Q: Which surface of the target does this antibody cover?

A: The target is a toxin from Methylococcales, possibly a single domain of it, and the antibody Fv covers a mostly helical face that mixes hydrophobic, acidic and polar side chains. Every structure and outcome here is predicted, and none comes from measurement.

Q: Here are the sequences, numbered sequentially along each chain rather than by an antibody scheme.

Target: MQIKKTVLADEDLVDIYLYGSQNFGQSQAERYFAEINQAFSFLAVNPWVANERPEFVPPARIHPHGKHLIVYTVEDDFLLIVRVLHQRMDIKQHI

Starting design: VH: EVQLVQSGAEVKKPGESLKISCKGSGYDFGKSVAGWVRQMPGKGLEWMGIILVKSGVTRYSPSFQGQVTISADKSISTAYLQWSSLKASDTAMYYCARVNPKYISMDFWGQGTLVTVSS VL: DIQMTQSPSSLSASVGDRVTITCRASQSVRNNLNWYQQKPGKAPKLLIYAASSLQSGVPSRFSGSGSGTDFTLTISSLQPEDFATYYCQQGYGRPWTFGQGTKVEVK

Folding the sequences together gives this model.
Amino acid sequence: MQIKKTVLADEDLVDIYLYGSQNFGQSQAERYFAEINQAFSFLAVNPWVANERPEFVPPARIHPHGKHLIVYTVEDDFLLIVRVLHQRMDIKQHI
Amino acid sequence: EVQLVQSGAEVKKPGESLKISCKGSGYDFGKSVAGWVRQMPGKGLEWMGIILVKSGVTRYSPSFQGQVTISADKSISTAYLQWSSLKASDTAMYYCARVNPKYISMDFWGQGTLVTVSS
Amino acid sequence: DIQMTQSPSSLSASVGDRVTITCRASQSVRNNLNWYQQKPGKAPKLLIYAASSLQSGVPSRFSGSGSGTDFTLTISSLQPEDFATYYCQQGYGRPWTFGQGTKVEVK
Repeated sequence: MQIKKTVLADEDLVDIYLYGSQNFGQSQAERYFAEINQAFSFLAVNPWVANERPEFVPPARIHPHGKHLIVYTVEDDFLLIVRVLHQRMDIKQHI
Repeated sequence: EVQLVQSGAEVKKPGESLKISCKGSGYDFGKSVAGWVRQMPGKGLEWMGIILVKSGVTRYSPSFQGQVTISADKSISTAYLQWSSLKASDTAMYYCARVNPKYISMDFWGQGTLVTVSS
Repeated sequence: DIQMTQSPSSLSASVGDRVTITCRASQSVRNNLNWYQQKPGKAPKLLIYAASSLQSGVPSRFSGSGSGTDFTLTISSLQPEDFATYYCQQGYGRPWTFGQGTKVEVK
């Protein structure tokens, strides 16, 4: 399944990398970033692993990784990464 | 030594496409962060966006989101800035730079590419 | 957006003068403040990063100070090659922004 990302998801990913570089060093930021991308690949193969959450509009699926939540939807022929939010964020305020 | 070498000056008409390049050498380009900065004639500096070269993920300043495309080709150590349809207001000097992700500082800059868009 | 305001916009100085340029942020940028020098027809050059850290290869007559909203670039004894335009840039809040520049001219 092809992976696509929203503009906001791309921005979230850059923010995660820069935060990691600033606080933990570039090597650790690269490792964590690689883990997140591996999680995207896992979801592209196993898109149904998380239940759809109807309380969101549009409904979305949430997969935790490390300190972040991967918010995604399954489209007809691709996986859409909607956001990558810190686990302490209110998801409804950031979708 | 760290160097960024940009493609040459361009003279274009409104509506034409353009892709300018920035080749990095003397450092691991594939693991770097590259940025683009605009300087309009007689004006100051404006951050346009960055690319995490390894992953290809980009972030744009809001005023440039949807106006340009930033990309990179790791195999030739080159970053790109691209317009699908130029406007006269795109007339400016464009710089690429290596970005230190810890400080968001641009520690090495290309020589600039002058883009002139006139009818 | 975080606005960066430099003062003065221009100044005239002689070789040997102590030159001080200020940069004010519209909100705190912590110490994420960088200074650049630009000569006519040339790319900018990084002088100072993280408010006060001197970039490698930059003469020690350049220094930076401040945190939060108020920052200063100081040239302790101006040299002929220091006549240029100086820009501050914050790297804290997106979009990252530059000050409008300060032109240092020969008196």

Where does the starting design make contact?

A: Heavy-chain CDR-H2 lies over target V14, Y17 and F33, with its R59 pairing with target E11 and D15. CDR-H3 covers target Y17, L18, S21 and Q26, and CDR-H1 also reaches Q26. Light-chain CDR-L3 meets target D15 and L18. This design is the first baseline, meaning the best so far, from which each trial is made and against which it is judged.

Q: How would you characterise the impact of heavy-chain V33->Y on the bound state?

A: It is predicted to be greatly destabilised. This CDR-H1 valine only grazes target Y17, and with tyrosine the antibody cannot be placed reliably on the target. The ring may be too large for the space.

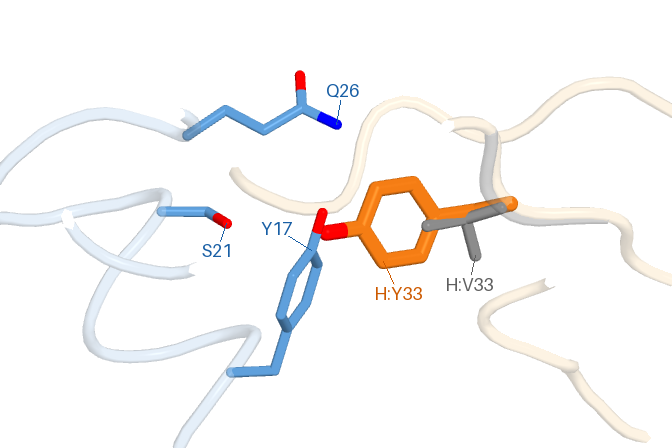
Heavy-chain V33->Y is laid onto the baseline pose, with the old side chain gray, the new one orange, and target Y17, S21 and Q26 blue. These views use one predicted model apiece and draw its polar contacts as dashes; the description keeps to bonds found in a majority of the models.

Q: Tell me whether the heavy-chain V57->A variant gains or loses affinity.

A: Neither; predicted affinity is about unchanged, so the baseline stays. In CDR-H2, valine rests against target D10 and V14, whereas alanine only brushes them and L13. The extra bulk seems dispensable.

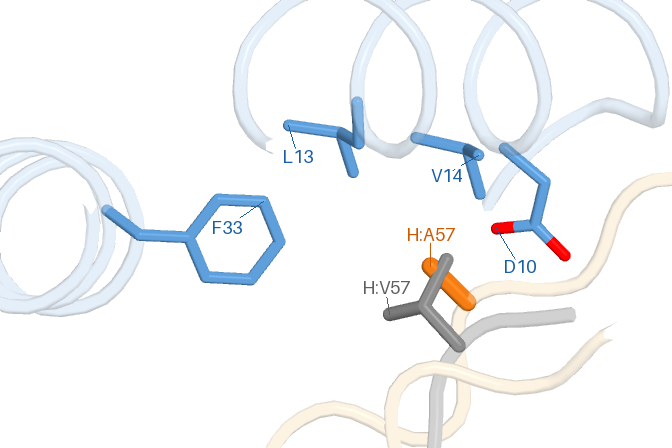
Heavy-chain V57->A is shown with target D10, L13, V14 and F33.

Q: Is binding diminished in the heavy-chain K102->N variant?

A: No, it is predicted to be much the same. The CDR-H3 lysine skims target S21 and Q22. Asparagine adds a hydrogen bond to S21, which perhaps only replaces one to water, and the mutation is not kept.

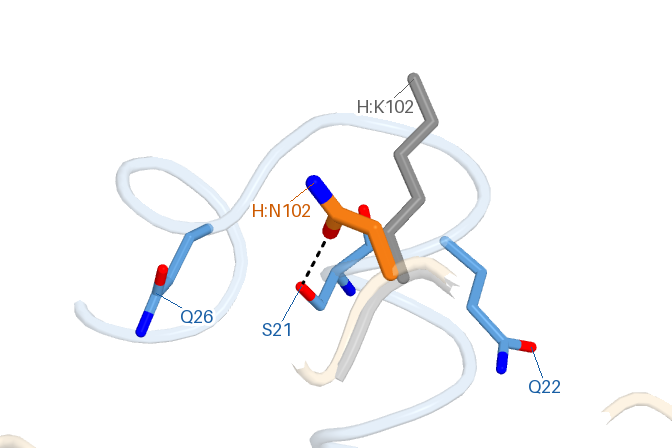
Heavy-chain K102->N appears beside target S21, Q22 and Q26.

Q: Pick the right word for binding with heavy-chain K31->S, K54->S, S55->A and V57->A together: stronger or weaker?

A: Stronger, by prediction, and this becomes the baseline. Heavy-chain S31 keeps the backbone hydrogen bond to target Q26 and adds contact with E30. Heavy-chain S54 hydrogen-bonds to that glutamate, where lysine had no settled partner. Heavy-chain A55 lies against target F33 as serine did, and heavy-chain A57 meets target D10 and L13 instead of D10 and V14.

Elsewhere, heavy-chain V33 settles against target Y17, and heavy-chain T58 and the P101 backbone hydrogen-bond to target D10 and Q22 respectively. Heavy-chain R59 loses its salt bridge to target E11. Smaller side chains may let CDR-H2 sit closer, but this trial cannot credit any single mutation.

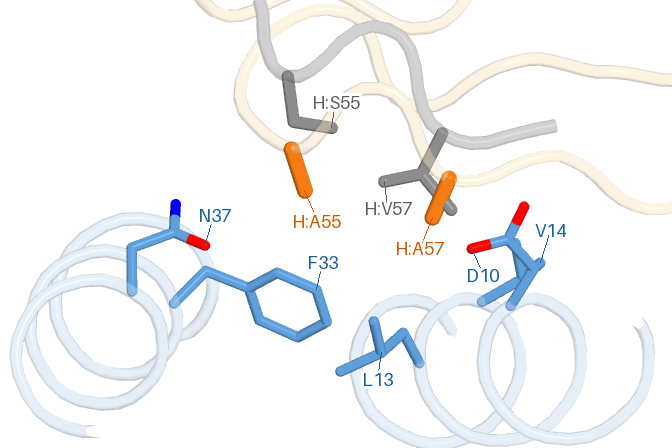
Heavy-chain V57->A and S55->A are shown with target D10, L13, V14, F33 and N37.

Q: What does heavy-chain P101->K do to the bound state?

A: The modelled complex is strongly destabilised. This CDR-H3 proline fits against target Y17, S21 and Q26, with its backbone bonded to Q22. Lysine gains a hydrogen bond to Y17 and a salt bridge to target E30, but gives up S21 and Q22, while heavy-chain S31 and V33 lose their contacts. The long side chain probably disturbs CDR-H1 at a cost the charge pair cannot repay.

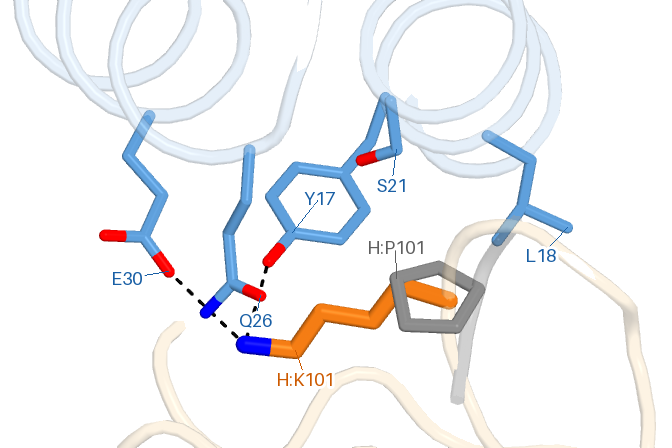
Heavy-chain P101->K is drawn among target Y17, L18, S21, Q26 and E30.

Q: Does the heavy-chain M106->A variant gain or lose affinity?

A: Neither; computed affinity is about level, and methionine stays. Neither side chain makes lasting contact with the target from this CDR-H3 position.

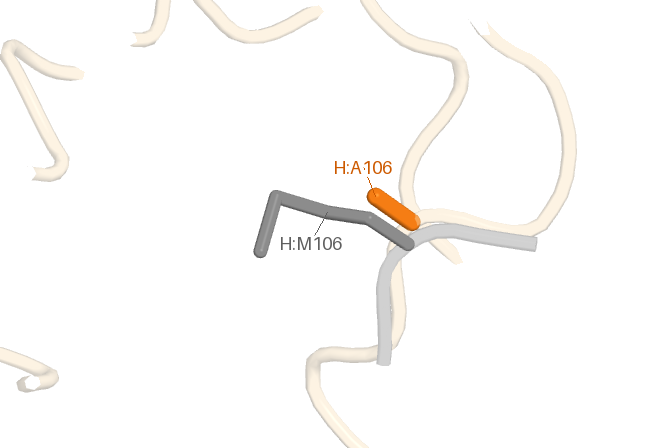
Heavy-chain M106->A is shown with no target residue close enough to draw.

Q: Is binding diminished by heavy-chain L52->D?

A: Yes, it is predicted to fall sharply. The CDR-H2 leucine nestles among target V14, Y17 and F33, and the aspartate variant has no dependable bound arrangement. Burying a charge in that hydrophobic patch is likely to be costly.

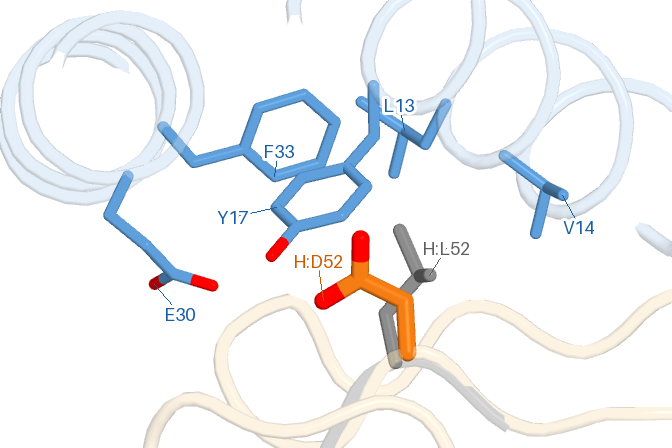
Heavy-chain L52->D is laid onto the baseline pose near target L13, V14, Y17, E30 and F33.

Q: Stronger or weaker with heavy-chain S31->H, I50->K, T58->R and K102->Q?

A: Much weaker, in the prediction. Histidine keeps serine's contacts, and glutamine stays at the fringe. Arginine replaces threonine's hydrogen bond to target D10 with a salt bridge, and the new lysine lies against target L18, where isoleucine met V14. Heavy-chain L52 also loses V14, and target Q22 trades its bond to heavy-chain P101 for contact with heavy-chain I104. A charge beside the hydrophobic patch is a plausible cause, though no mutation is isolated.

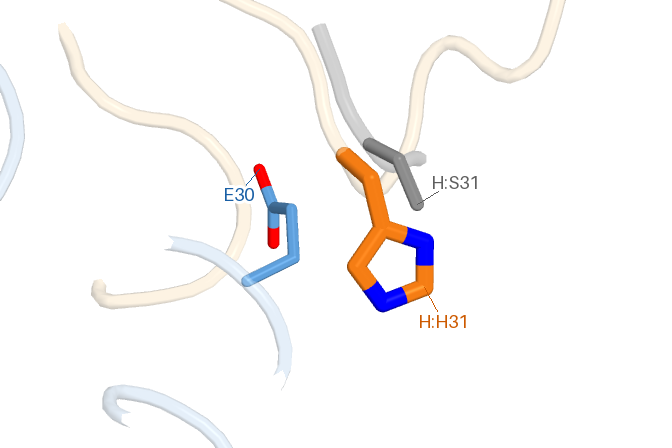
Heavy-chain S31->H is shown with target E30.

Q: How would you characterise the effect of heavy-chain S31->K on the bound state?

A: It is predicted to be stabilised, so the restored lysine joins the baseline. It keeps contact with target E30, although the backbone bond to Q26 drops out. The backbones of heavy-chain S54 and T58 gain hydrogen bonds to target N37 and D10 respectively, while heavy-chain I50 leaves target V14. A positive charge may suit acidic E30, though no salt bridge appears. The earlier gain thus probably came from the CDR-H2 mutations.

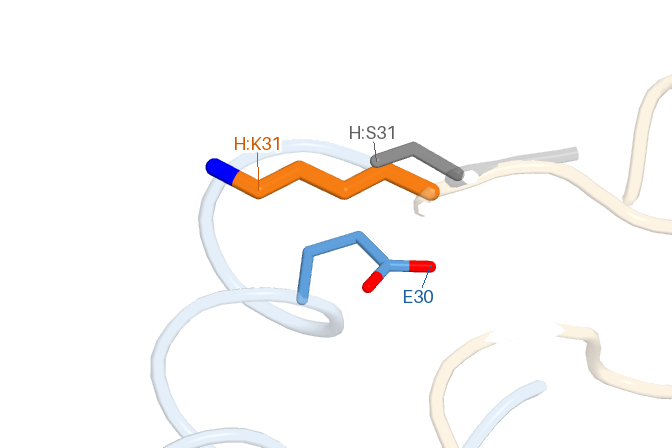
Heavy-chain S31->K appears beside target E30.

Q: Tell me whether affinity is gained or lost with heavy-chain G56->V, P101->R and I104->L plus light-chain R94->K.

A: A great deal of predicted affinity is lost. Valine, like glycine, hardly reaches target K5 and D10, leucine still covers target L18, and lysine preserves the salt bridge to target D15. Heavy-chain R101 hydrogen-bonds to target Y17 but lacks proline's bond to Q22. Heavy-chain V33, L52 and S54 lose their respective contacts with target Y17, F33 and N37. The earlier lysine result makes the proline replacement a suspect, but the others may contribute.

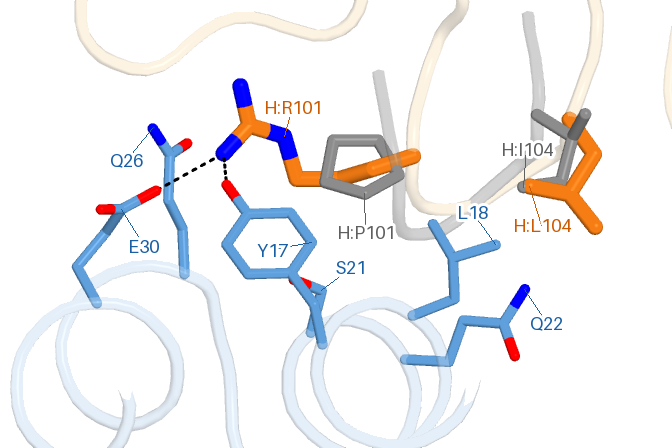
Heavy-chain P101->R and I104->L are drawn with target Y17, L18, S21, Q22, Q26 and E30.

Q: Is binding diminished in the heavy-chain K102->P variant?

A: Yes, modelled binding is diminished. Both residues only skim target S21 and Q22, with proline also near Q26. However, heavy-chain P101 loses its bond to Q22, and heavy-chain S54 those to target E30 and N37, although heavy-chain R59 regains its bridge to target E11. Since asparagine is tolerated, proline's restricted backbone may be the problem.

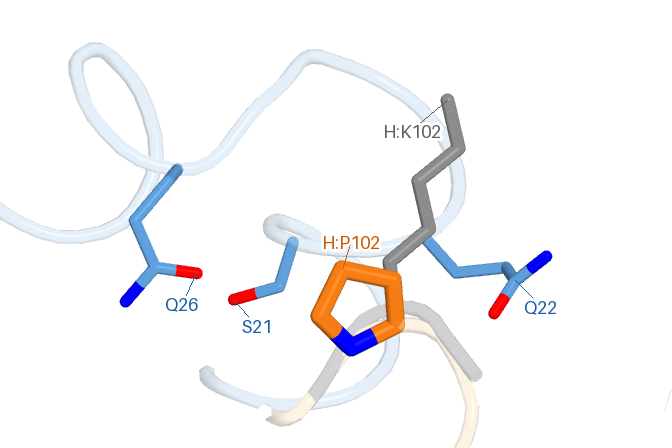
Heavy-chain K102->P is shown with target S21, Q22 and Q26.

Q: Which word fits binding after heavy-chain S32->N: stronger or weaker?

A: Weaker, as computed. Either residue at this CDR-H1 position makes only glancing contact with target Q26 and E30, so the contacts do not explain the loss.

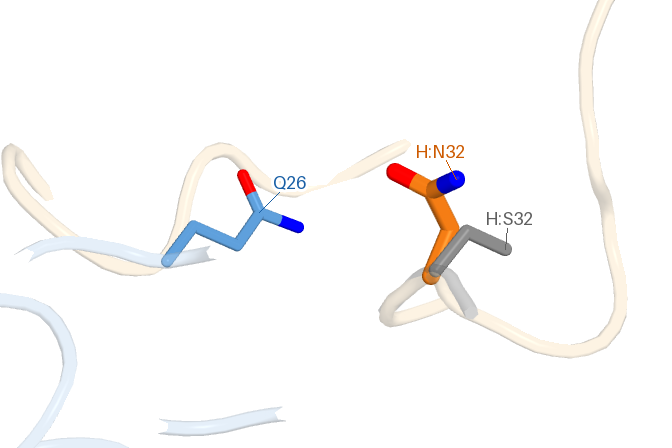
Heavy-chain S32->N appears beside target Q26.

Q: How do heavy-chain R59->H, K102->H and I104->Y with light-chain R94->F affect the bound state?

A: It is predicted to be severely destabilised, with no trustworthy placement on the target. In the baseline, both arginines form salt bridges to target D15, the isoleucine covers target L18, and the lysine is peripheral. Removing positive charge opposite D15 may hurt, as may crowding L18 with a ring, but the effects cannot be separated.

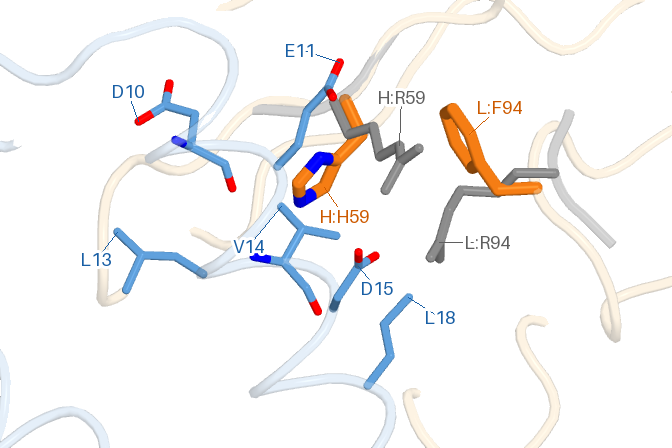
Heavy-chain R59->H and light-chain R94->F are laid onto the baseline pose near target D10, E11, L13, V14, D15 and L18.

Q: Does heavy-chain V33->R gain or lose affinity?

A: It is predicted to lose heavily. Arginine keeps valine's contact with target Y17 and adds a hydrogen bond, while heavy-chain R59 bridges to target E11 and heavy-chain K102 engages target Q22. Yet heavy-chain K31 and S54 lose target E30, and S54 also loses target N37. As with tyrosine, bulk here seems to spoil the fit.

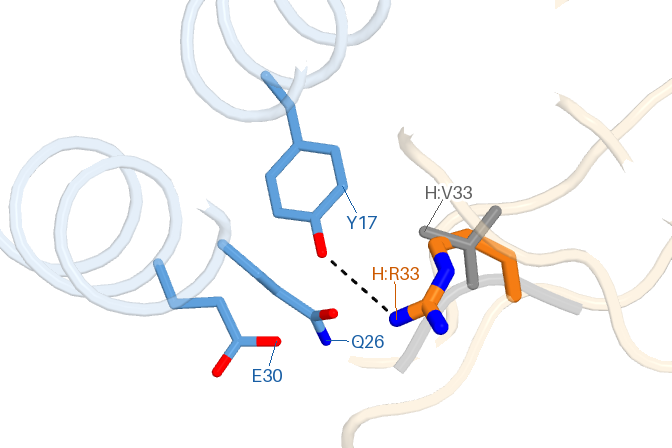
Heavy-chain V33->R is drawn with target Y17, Q26 and E30.

Q: Does heavy-chain T58->I diminish binding?

A: Yes, predicted binding drops. The CDR-H2 threonine hydrogen-bonds to target D10 through backbone and side chain, whereas isoleucine merely brushes target D10, E11 and V14. The hydroxyl probably helps anchor this stretch of the loop.

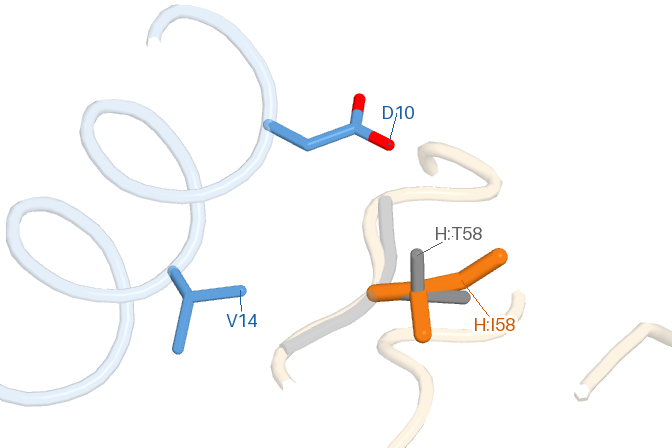
Heavy-chain T58->I is shown with target D10 and V14.

Q: Is binding stronger or weaker with heavy-chain S54->K?

A: Weaker, in the model. Serine's bonds to target E30 and N37 give way to a faint touch on A34. Heavy-chain T58 and P101 lose their bonds to target D10 and Q22, although heavy-chain R59 bridges to target E11. This lone reversal suggests that the small, polar serine contributed to the earlier gain.

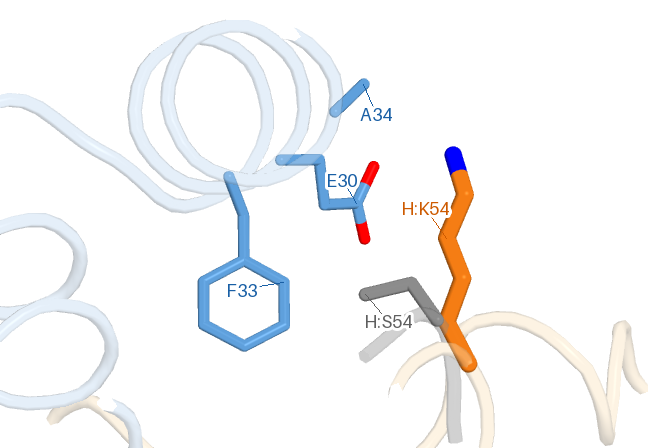
Heavy-chain S54->K appears near target E30, F33 and A34.

Q: How would you characterise the impact of light-chain P95->N on the bound state?

A: It is predicted to be stabilised, and the mutation is kept. Neither residue holds a contact with the target, but heavy-chain R59 and light-chain R94 gain salt bridges to target E11. Removing proline may free CDR-L3 to position its arginine better.

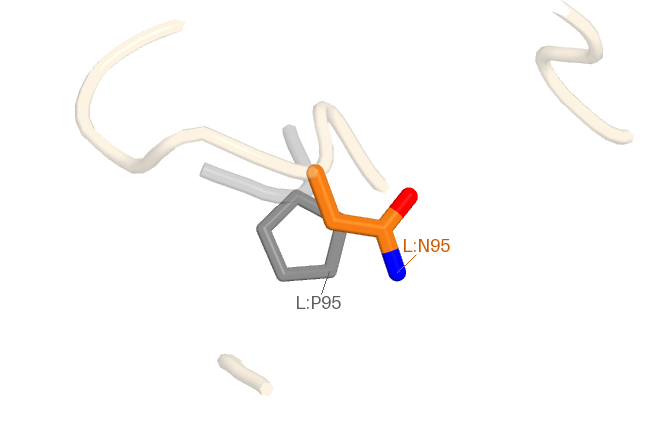
Light-chain P95->N is shown with no target residue near enough to draw.

Q: Which design is best overall?

A: The one carrying heavy-chain K54->S, S55->A and V57->A with light-chain P95->N. It is predicted to bind far better than the start, with a confidently modelled interface.

Its sequence: VH: EVQLVQSGAEVKKPGESLKISCKGSGYDFGKSVAGWVRQMPGKGLEWMGIILVSAGATRYSPSFQGQVTISADKSISTAYLQWSSLKASDTAMYYCARVNPKYISMDFWGQGTLVTVSS VL: DIQMTQSPSSLSASVGDRVTITCRASQSVRNNLNWYQQKPGKAPKLLIYAASSLQSGVPSRFSGSGSGTDFTLTISSLQPEDFATYYCQQGYGRNWTFGQGTKVEVK

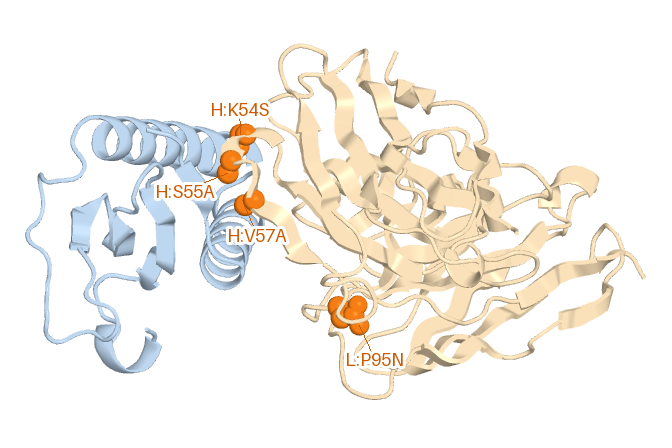
The whole final complex shows the target in pale blue and the binder in pale orange, with side chains that differ from the start as orange spheres.

Q: What does this target want from a binder?

A: The predictions favor a hydrophobic centre: heavy-chain L52 against target V14, Y17 and F33, compact heavy-chain V33 and P101 against Y17, and heavy-chain I104 and light-chain W96 over target L18. Around it, they favor hydroxyls at heavy-chain 54 and 58 for target E30 and D10, and lysine at heavy-chain 31 near E30. The best model also has alanines at heavy-chain 55 and 57, asparagine at light-chain 95, and arginines at heavy-chain 59 and light-chain 94 facing target E11 and D15.

On the heavy chain, the predictions disfavor aspartate at 52, bulk at 33, long charged side chains at 54 and 101, isoleucine at 58, asparagine at 32 and proline at 102. They favor preserving the close fit of neighbouring loops over adding a hydrogen bond or salt bridge that disrupts it.